Scientist: The target is the anaerobic benzoate catabolism transcriptional regulator from Coriobacteriia.

Target sequence: MDESRFRNTRIELGSTIKRLRVAQGLSQRKLALMIGMDYSYICNIENGRANASIDALLKIADGLGVRLRDLIP

Starting nanobody: QVQLVESGGALVQPGGSLRLSCAASGFTFSSYLMSWYRQAPGKEREWVAAINRSSGRTSYEDSVKGRFTISRDDARNTVYLQMNSLKPEDTAVYYCARPALTSSSPELYWGQGTQVTVSS

Modelled complex:
């Protein structure tokens, strides 16, 4: 399986999270605080550097007030 | 039509208390995370507190933790902010907010705001 395709998907997912967070006036630290997640993990997810677990994505979706499917490219 | 109407803002002395209310209409209130934001003069609007759906998890910005309590009453479509031990730096217009879920507008929905002034 082509790992560059997985990295591209992670980058797209992270970009969506960043767009929604910024549109709501939230810093990465504020989002982390809202959802009880490590700030650096959010940063890595947003930059496509992390293979985010489904539970992490569910927490992020809940914190941003969207459905999980709204995060998935 | 989504509507959020904040109320309860007033002039209070330092150390005082206020309870803000936000009446919501035009959407299924119980399905949404609700937040309070505030904007001090000359500053950007900043997040203060959030309460997740289903009477869920609450969270607070560090400067208000222990002094402010967010709550919701899904039967009355209302979110509250109980503010205790108020300080002059809490002076701001307070907005309640709901995330926008549509692809055409990834912004928050918020109301007109309610003014809180903490001054001796």
């Amino acid at each position: 399986m082509d790992e560059s395709r997985f990295r591209n998907t992670r980058i797209e997912l992270g970009s969506t999270i960043k767009r929604l967070r910024v549109a709501q006036g939230l810093s990465q630290r504020k989002l982390a605080l809202m959802i009880g997640m490590d700030y650096s993990y959010i940063c890595n997810i947003e930059n496509g550097r992390a293979n985010a677990s489904i539970d992490a994505l569910l927490k992020i979706a809940d914190g941003l007030g969207v459905r999980l499917r709204d995060l998935i490219p | 039509q989504v509507q959020l109407v904040e109320s309860g803002g007033a002039l209070v002395q330092p150390g005082g208390s206020l309870r803000l209310s936000c009446a919501a209409s035009g959407f299924t209130f119980s399905s949404y995370l609700m937040s309070w934001y505030r904007q001090a003069p000359g500053k950007e609007r900043e997040w203060v507190a959030a309460i997740n759906r289903s009477s869920g998890r609450t969270s607070y910005e560090d400067s208000v933790k222990g002094r402010f309590t967010i709550s919701r009453d899904d039967a009355r479509n209302t979110v509250y902010l109980q503010m205790n031990s108020l300080k002059p730096e809490d002076t701001a217009v307070y907005y309640c907010a709901r995330p926008a879920l549509t692809s055409s507008s990834p912004e928050l929905y918020w109301g007109q705001g309610t003014q809180v002034t903490v001054s001796s």

All structures and effects on binding here are computational predictions, not measurements.

Numbering each chain sequentially, what do the binder swaps Pro99→Trp and Pro106→Arg in CDR3 do?

Colleague: Predicted affinity decreases. Pro99 rests against target Leu64 and Gly65, and Pro106 against target Ala23, but the mutant cannot be placed reliably. Extra bulk or lost loop rigidity could be responsible.

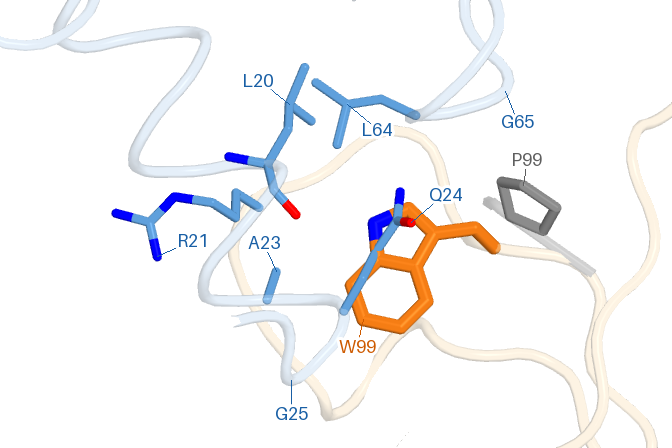
Pro99→Trp overlaid on the parent pose near target Leu64 and Gly65, with the old side chain gray, the new one orange and target residues blue. Here and below, any dashes link polar atoms that lie close in one sampled model; some don't hold up in repeat predictions, and the text doesn't count them.

Scientist: What about Ala50→Tyr and Arg53→Tyr in CDR2, with Pro106→Trp?

Colleague: This mutant is predicted to bind more weakly. In the parent sequence, Ala50 sits against target Met34 and Arg53 forms a salt bridge with target Asp62. Tyrosine cannot supply that charge, and the rings may crowd the interface, though their placement is uncertain.

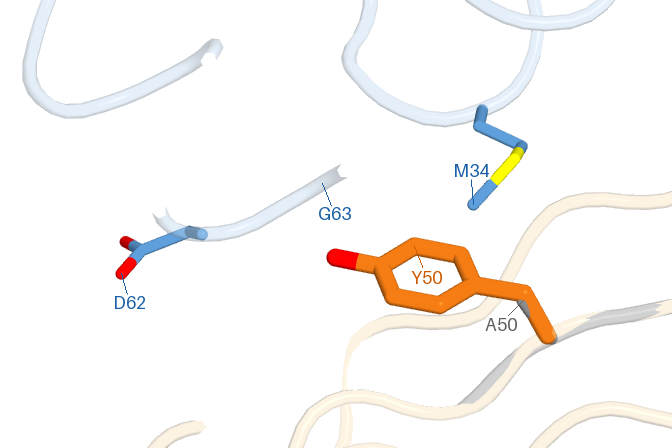
Ala50→Tyr overlaid on the parent pose beside target Met34, Asp62 and Gly63.

Scientist: And Arg53→Phe with Arg57→Lys, both in CDR2?

Colleague: The pair is predicted to diminish binding. Arg57 hydrogen-bonds to the target's Met34 backbone and touches its Ile35. No dependable pose emerges, but the shorter lysine may miss that bond, and phenylalanine cannot keep Arg53's salt bridge.

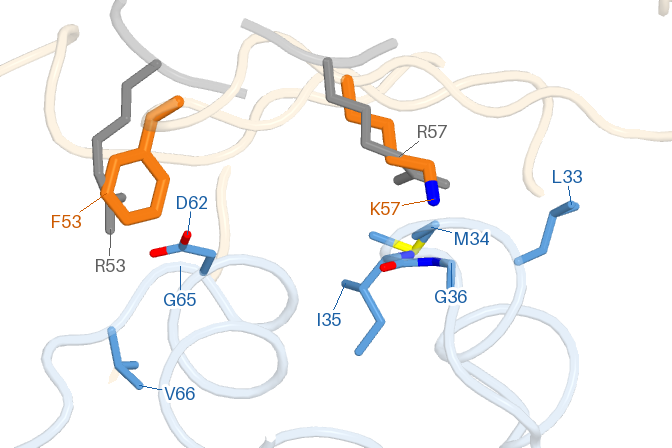
Arg57→Lys and Arg53→Phe near target Met34, Ile35 and Asp62.

Scientist: How do Ser59→Asp in CDR2 and Pro106→Ala and Leu108→Val in CDR3 fare?

Colleague: They decrease predicted affinity. Ser59 touches target Met34 and bonds to its backbone, while Leu108 lies against target Gln24. The new arrangement is unclear. A charge beside methionine may be costly, and the smaller CDR3 side chains may fall short of the target helix.

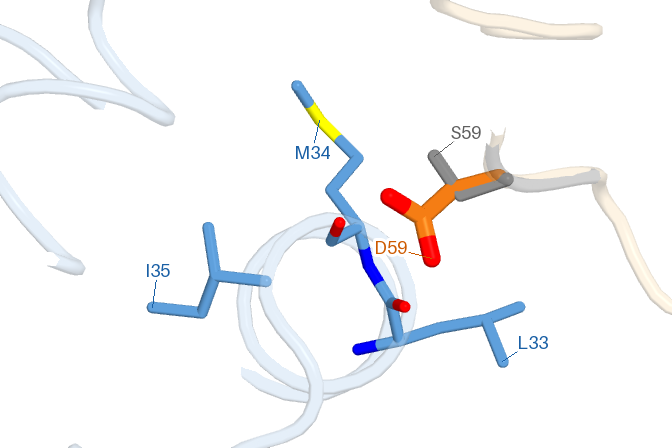
Ser59→Asp overlaid on the parent pose near target Leu33, Met34 and Ile35.

Scientist: What happens with Leu33→Lys in CDR1, plus Asn52→Leu and Gly56→Ser in CDR2?

Colleague: Predicted affinity increases, and this becomes the parent sequence. Binder Leu33 only rests against target Met34 and Gly63. Lysine hydrogen-bonds to the target's Gln24 and Gly63 backbone while lying along its Gly63 and Leu64, so a long chain with a polar tip seems to suit the spot. Leu52 presses against target Asp62, which asparagine only grazes. Position 56 has no lasting contact either way. The contacts point to Lys33 and Leu52, but neither is tested alone.

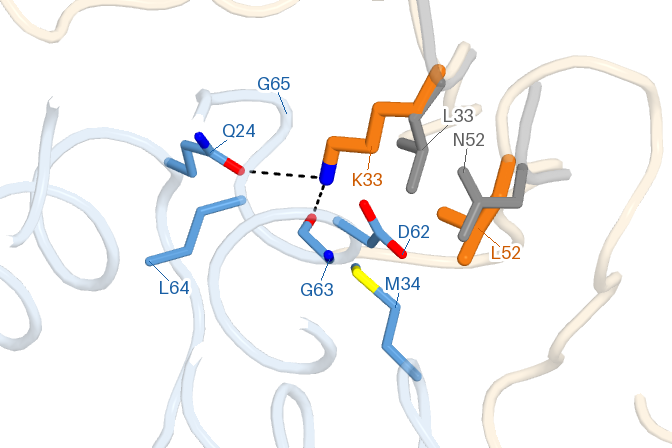
Leu33→Lys and Asn52→Leu among target Gln24, Asp62, Gly63 and Leu64.

Scientist: From there, what about Arg57→Tyr with Leu101→Ser in CDR3?

Colleague: Predicted binding is about the same, so neither is kept. Tyr57 still touches target Ile35, trading arginine's bonds to the target backbone at Leu33 and Met34 for one at Gly36. Ser101 only brushes target Val66, where leucine makes firm contact. The swaps may be tolerated or may offset each other.

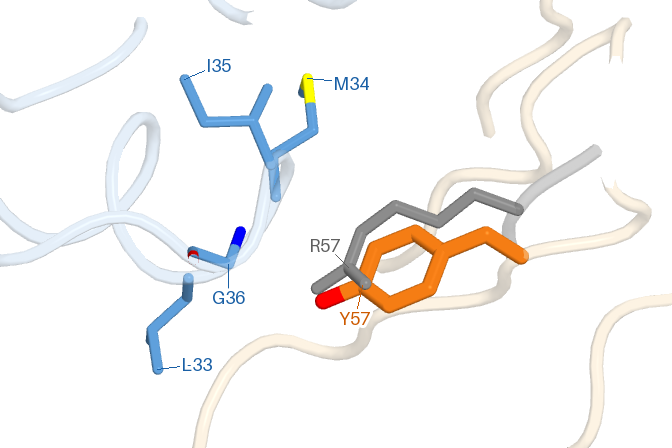
Arg57→Tyr beside target Leu33, Met34, Ile35 and Gly36.

Scientist: Suppose Arg57→Tyr comes with Ser59→Leu and Pro99→Ser.

Colleague: That mutant is predicted to bind far more weakly, and its pose is unresolved. Since Tyr57 also appears in the neutral mutant, suspicion falls on the others. Leucine may crowd target Met34, and serine may loosen the loop where proline meets target Gly65.

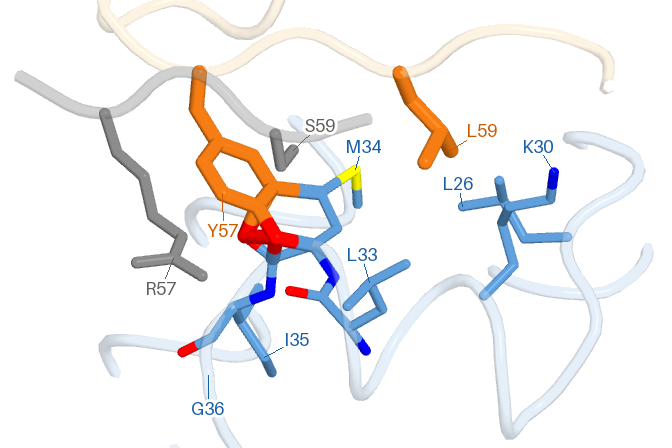
Arg57→Tyr and Ser59→Leu near target Lys30, Met34 and Ile35.

Scientist: What do Ala50→Ile, Pro99→His and Leu101→Arg do?

Colleague: Predicted affinity decreases sharply. The original residues make nonpolar contacts with target Met34, Gly65 and Val66, respectively. All the replacements are larger, which suggests crowding, but there is no trustworthy pose to confirm it.

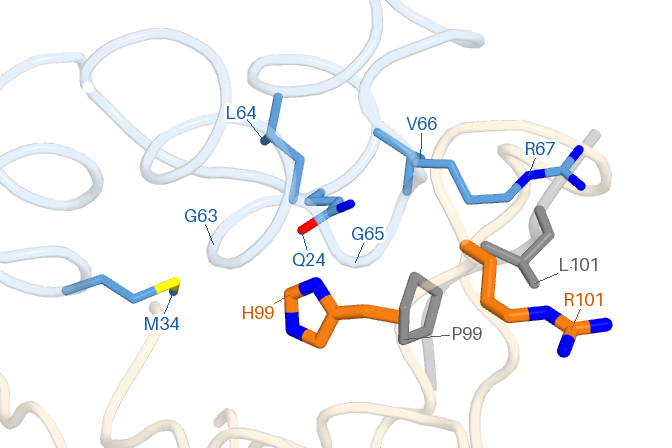
Pro99→His and Leu101→Arg overlaid on the parent pose near target Gly65, Val66 and Arg67.

Scientist: And Ser59→Arg alone?

Colleague: It is predicted to diminish binding. Serine fits against target Met34, whereas with arginine the binder has no clear placement. Here the loss belongs to one swap, perhaps because a long, charged side chain fits poorly beside that methionine.

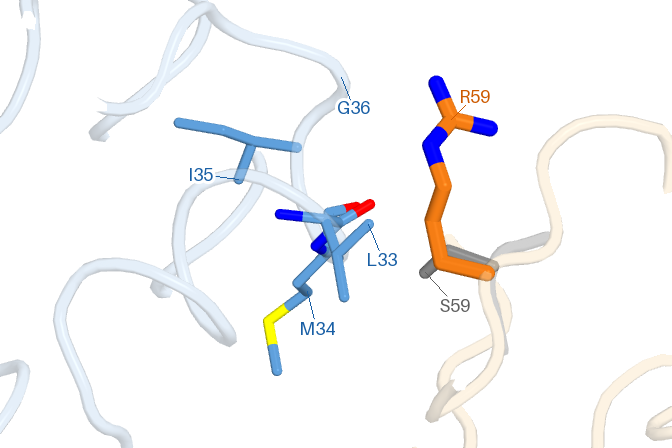
Ser59→Arg beside target Leu33, Met34 and Ile35.

Scientist: How about Ser54→Leu in CDR2 with Leu101→Asn?

Colleague: The mutant is predicted to bind more tightly, and both swaps carry forward. Ser54 has no stable contact, but Leu54 lies against target Asp62 and bonds to it through its own backbone. The backbones of binder Arg53 and Ser55 also bond to that aspartate, while Arg53's salt bridge disappears. Backbone amides are good partners for a carboxylate, so this rearrangement plausibly explains the gain, especially as Asn101 merely skims target Val66 and its neighbors.

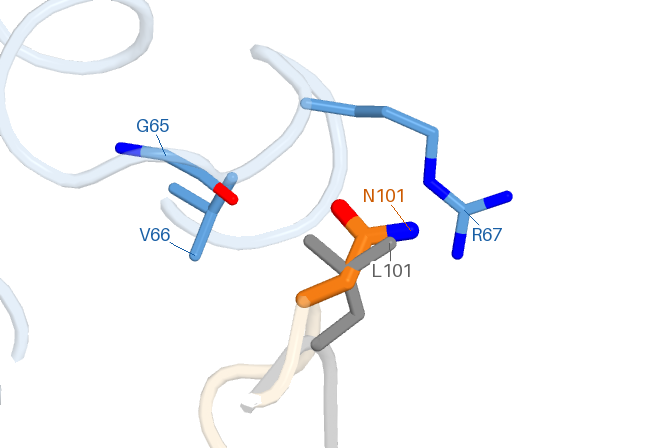
Leu101→Asn near target Gly65, Val66 and Arg67.

Scientist: What follows from Asn101→Leu, Ser103→Gly and Pro106→Leu, all in CDR3?

Colleague: Together they are predicted to boost binding, giving a new parent sequence. The restored Leu101 settles against target Val66 and Asp70. Leu106 keeps proline's contacts with target Leu20 and Ala23 and reaches Gln24 too. Gly103 gives up serine's contacts with target Arg19, Leu20 and Asp70, but binder Ser104 takes over the backbone bond to Arg19. Broader packing by the leucines may outweigh what is lost.

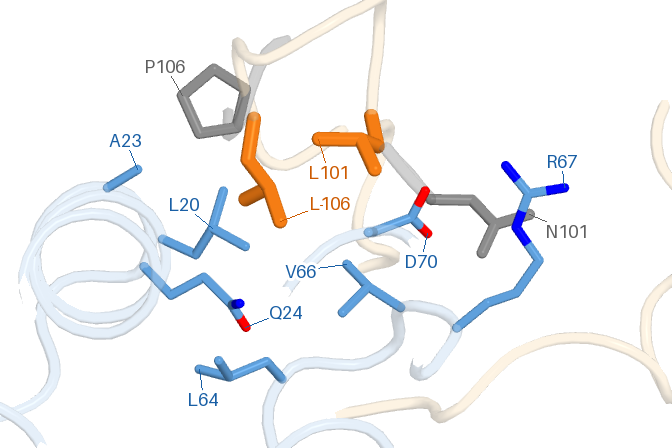
Pro106→Leu and Asn101→Leu near target Leu20, Ala23, Gln24, Val66 and Asp70.

Scientist: What does Phe29→Val in CDR1 do?

Colleague: Predicted affinity increases, and the swap is kept. Neither side chain holds any contact with the target, so direct interactions don't explain it. Elsewhere, binder Lys33 shifts from target Leu64 to Met34, and binder Arg53 regains a backbone bond to target Asp62 that the previous step loses, though it nears the target's like-charged Arg67. The smaller residue may let the loops settle differently.

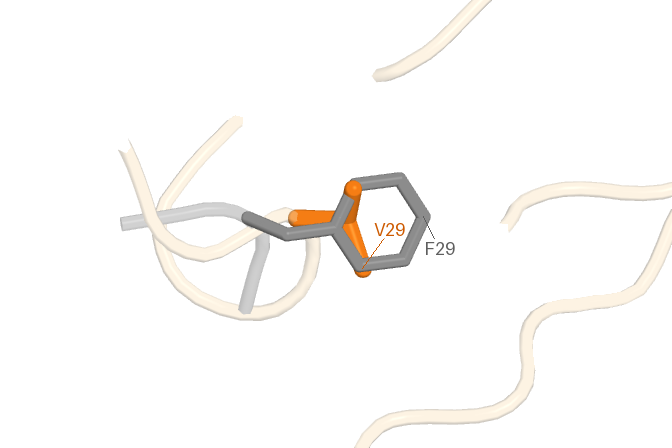
Phe29→Val, with no target residue close enough to draw.

Scientist: And Ser59→Val, Leu106→Ile and Leu108→Tyr?

Colleague: This combination is predicted to bind more weakly. Val59 still touches target Met34, Ile106 loses target Ala23, and Tyr108 adds a hydrogen bond to target Gln24. Meanwhile, binder Lys33 loses its own bond to Gln24 and its packing against target Met34 and Gly63. Tyrosine may be competing with lysine, so the new bond could cost more than it brings.

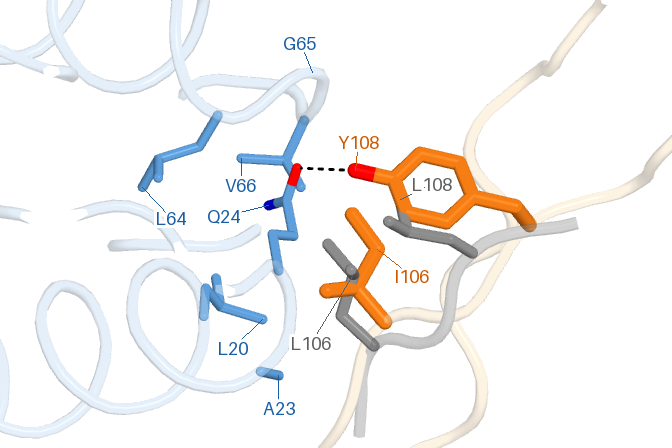
Leu106→Ile and Leu108→Tyr near target Leu20, Ala23 and Gln24.

Scientist: What about Leu52→Lys and Arg53→Ser, with Ser104→Thr in CDR3?

Colleague: They are predicted to diminish binding greatly. In the parent sequence, Leu52 covers target Met34, Asp62 and Gly63, Arg53 leans on target Arg67, and Ser104's backbone bonds to target Arg19. The mutant finds no convincing pose. Any relief from removing the positive charge near Arg67 seems outweighed, perhaps by lost packing.

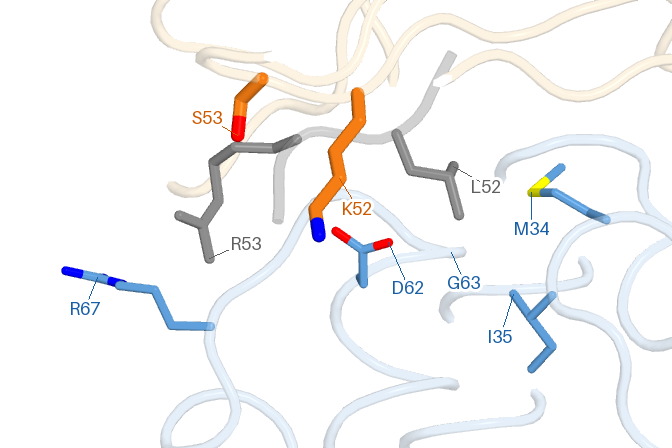
Leu52→Lys and Arg53→Ser near target Met34, Asp62 and Arg67.

Scientist: How does Ser55→Thr in CDR2 fare?

Colleague: Predicted affinity is essentially unchanged, and serine stays. Both residues bond to target Asp62 through backbone and side chain. Threonine preserves the hydroxyl, and its extra methyl apparently adds little.

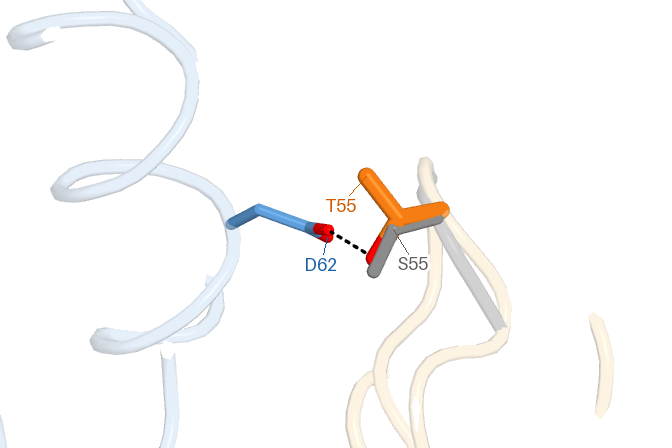
Ser55→Thr beside target Asp62.

Scientist: What happens with Leu54→Tyr, Pro99→Met and Leu101→Gly?

Colleague: Predicted binding holds about level, so the parent sequence stands. Tyr54 loses hold of target Asp62, and Gly101 of target Val66 and Asp70, but Met99 extends from target Gly65 to Gln24 and Val66. Binder Arg53 recovers its salt bridge, while binder Trp47, Ala50 and Leu52 each lose some packing. The gains and losses appear to cancel.

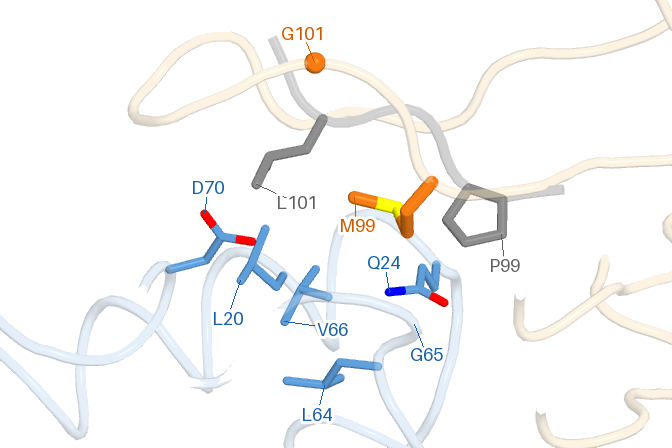
Pro99→Met and Leu101→Gly near target Gln24, Gly65, Val66 and Asp70.

Scientist: And Leu52→Phe, Arg53→Tyr and Pro99→Arg?

Colleague: Predicted affinity decreases steeply, leaving no reliable picture of the complex. The rings may distort CDR2 where Leu52 and Arg53 meet target Asp62, and arginine may fit badly where compact proline meets target Gly65.

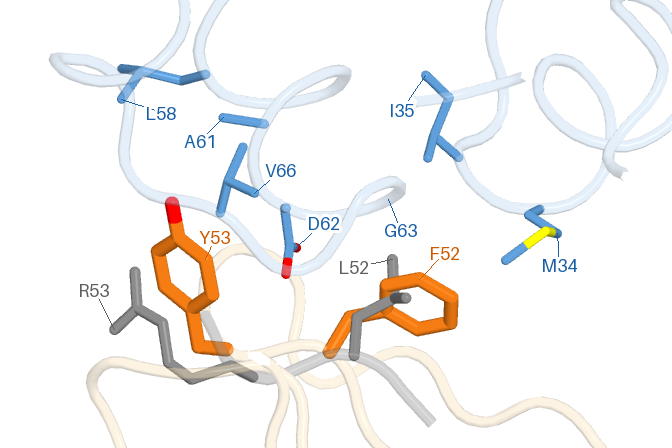
Leu52→Phe and Arg53→Tyr near target Met34, Asp62 and Gly63.

Scientist: Which design comes out best overall?

Colleague: The one carrying Phe29→Val, Leu33→Lys, Asn52→Leu, Ser54→Leu, Gly56→Ser, Ser103→Gly and Pro106→Leu, with position 101 back at leucine. It is predicted to bind far more tightly than the start, with a confidently modelled interface.

Final sequence: QVQLVESGGALVQPGGSLRLSCAASGFTVSSYKMSWYRQAPGKEREWVAAILRLSSRTSYEDSVKGRFTISRDDARNTVYLQMNSLKPEDTAVYYCARPALTGSSLELYWGQGTQVTVSS

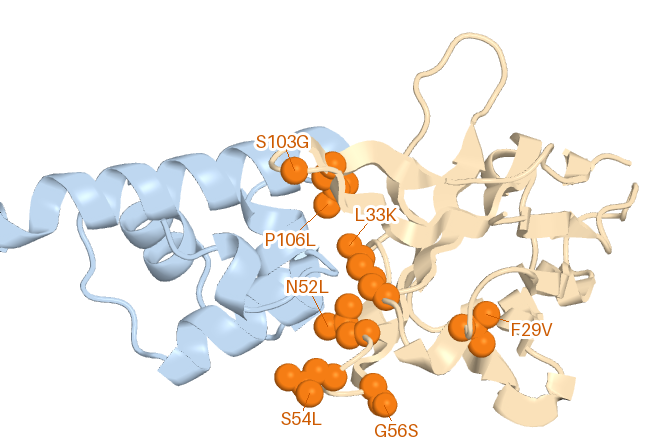
The final complex, with the target pale blue, the binder pale orange and side chains that differ from the start as orange spheres.

Scientist: So what does this target want from a binder?

Colleague: The predictions favor close packing around target Met34, supplied by the binder's framework Trp47 along with Ala50, Leu52 and Ser59, while Arg57 bonds to the nearby target backbone. They favor lysine at binder position 33, bridging target Gln24 and Gly63, with framework Tyr37 holding the Gln24 backbone. Target Asp62 is best served by backbone bonds from binder positions 53 to 55, with leucine at 54 and a small hydroxyl side chain at 55. In CDR3, leucines at 106 and 108 cover the target helix from Leu20 to Gln24. Leu101 covers target Val66, though that position seems more forgiving. Away from the interface, valine is preferred to phenylalanine at binder position 29.

The predictions argue against enlarging binder Ala50 or Ser59, replacing Leu52 or Arg53, or disturbing Lys33's hydrogen bonds. Proline is the safer choice at 99, where only methionine appears in a mutant without a predicted loss. Most of these preferences come from combined swaps, so they are firmest for Val29, for serine or threonine at 55, and against arginine at 59.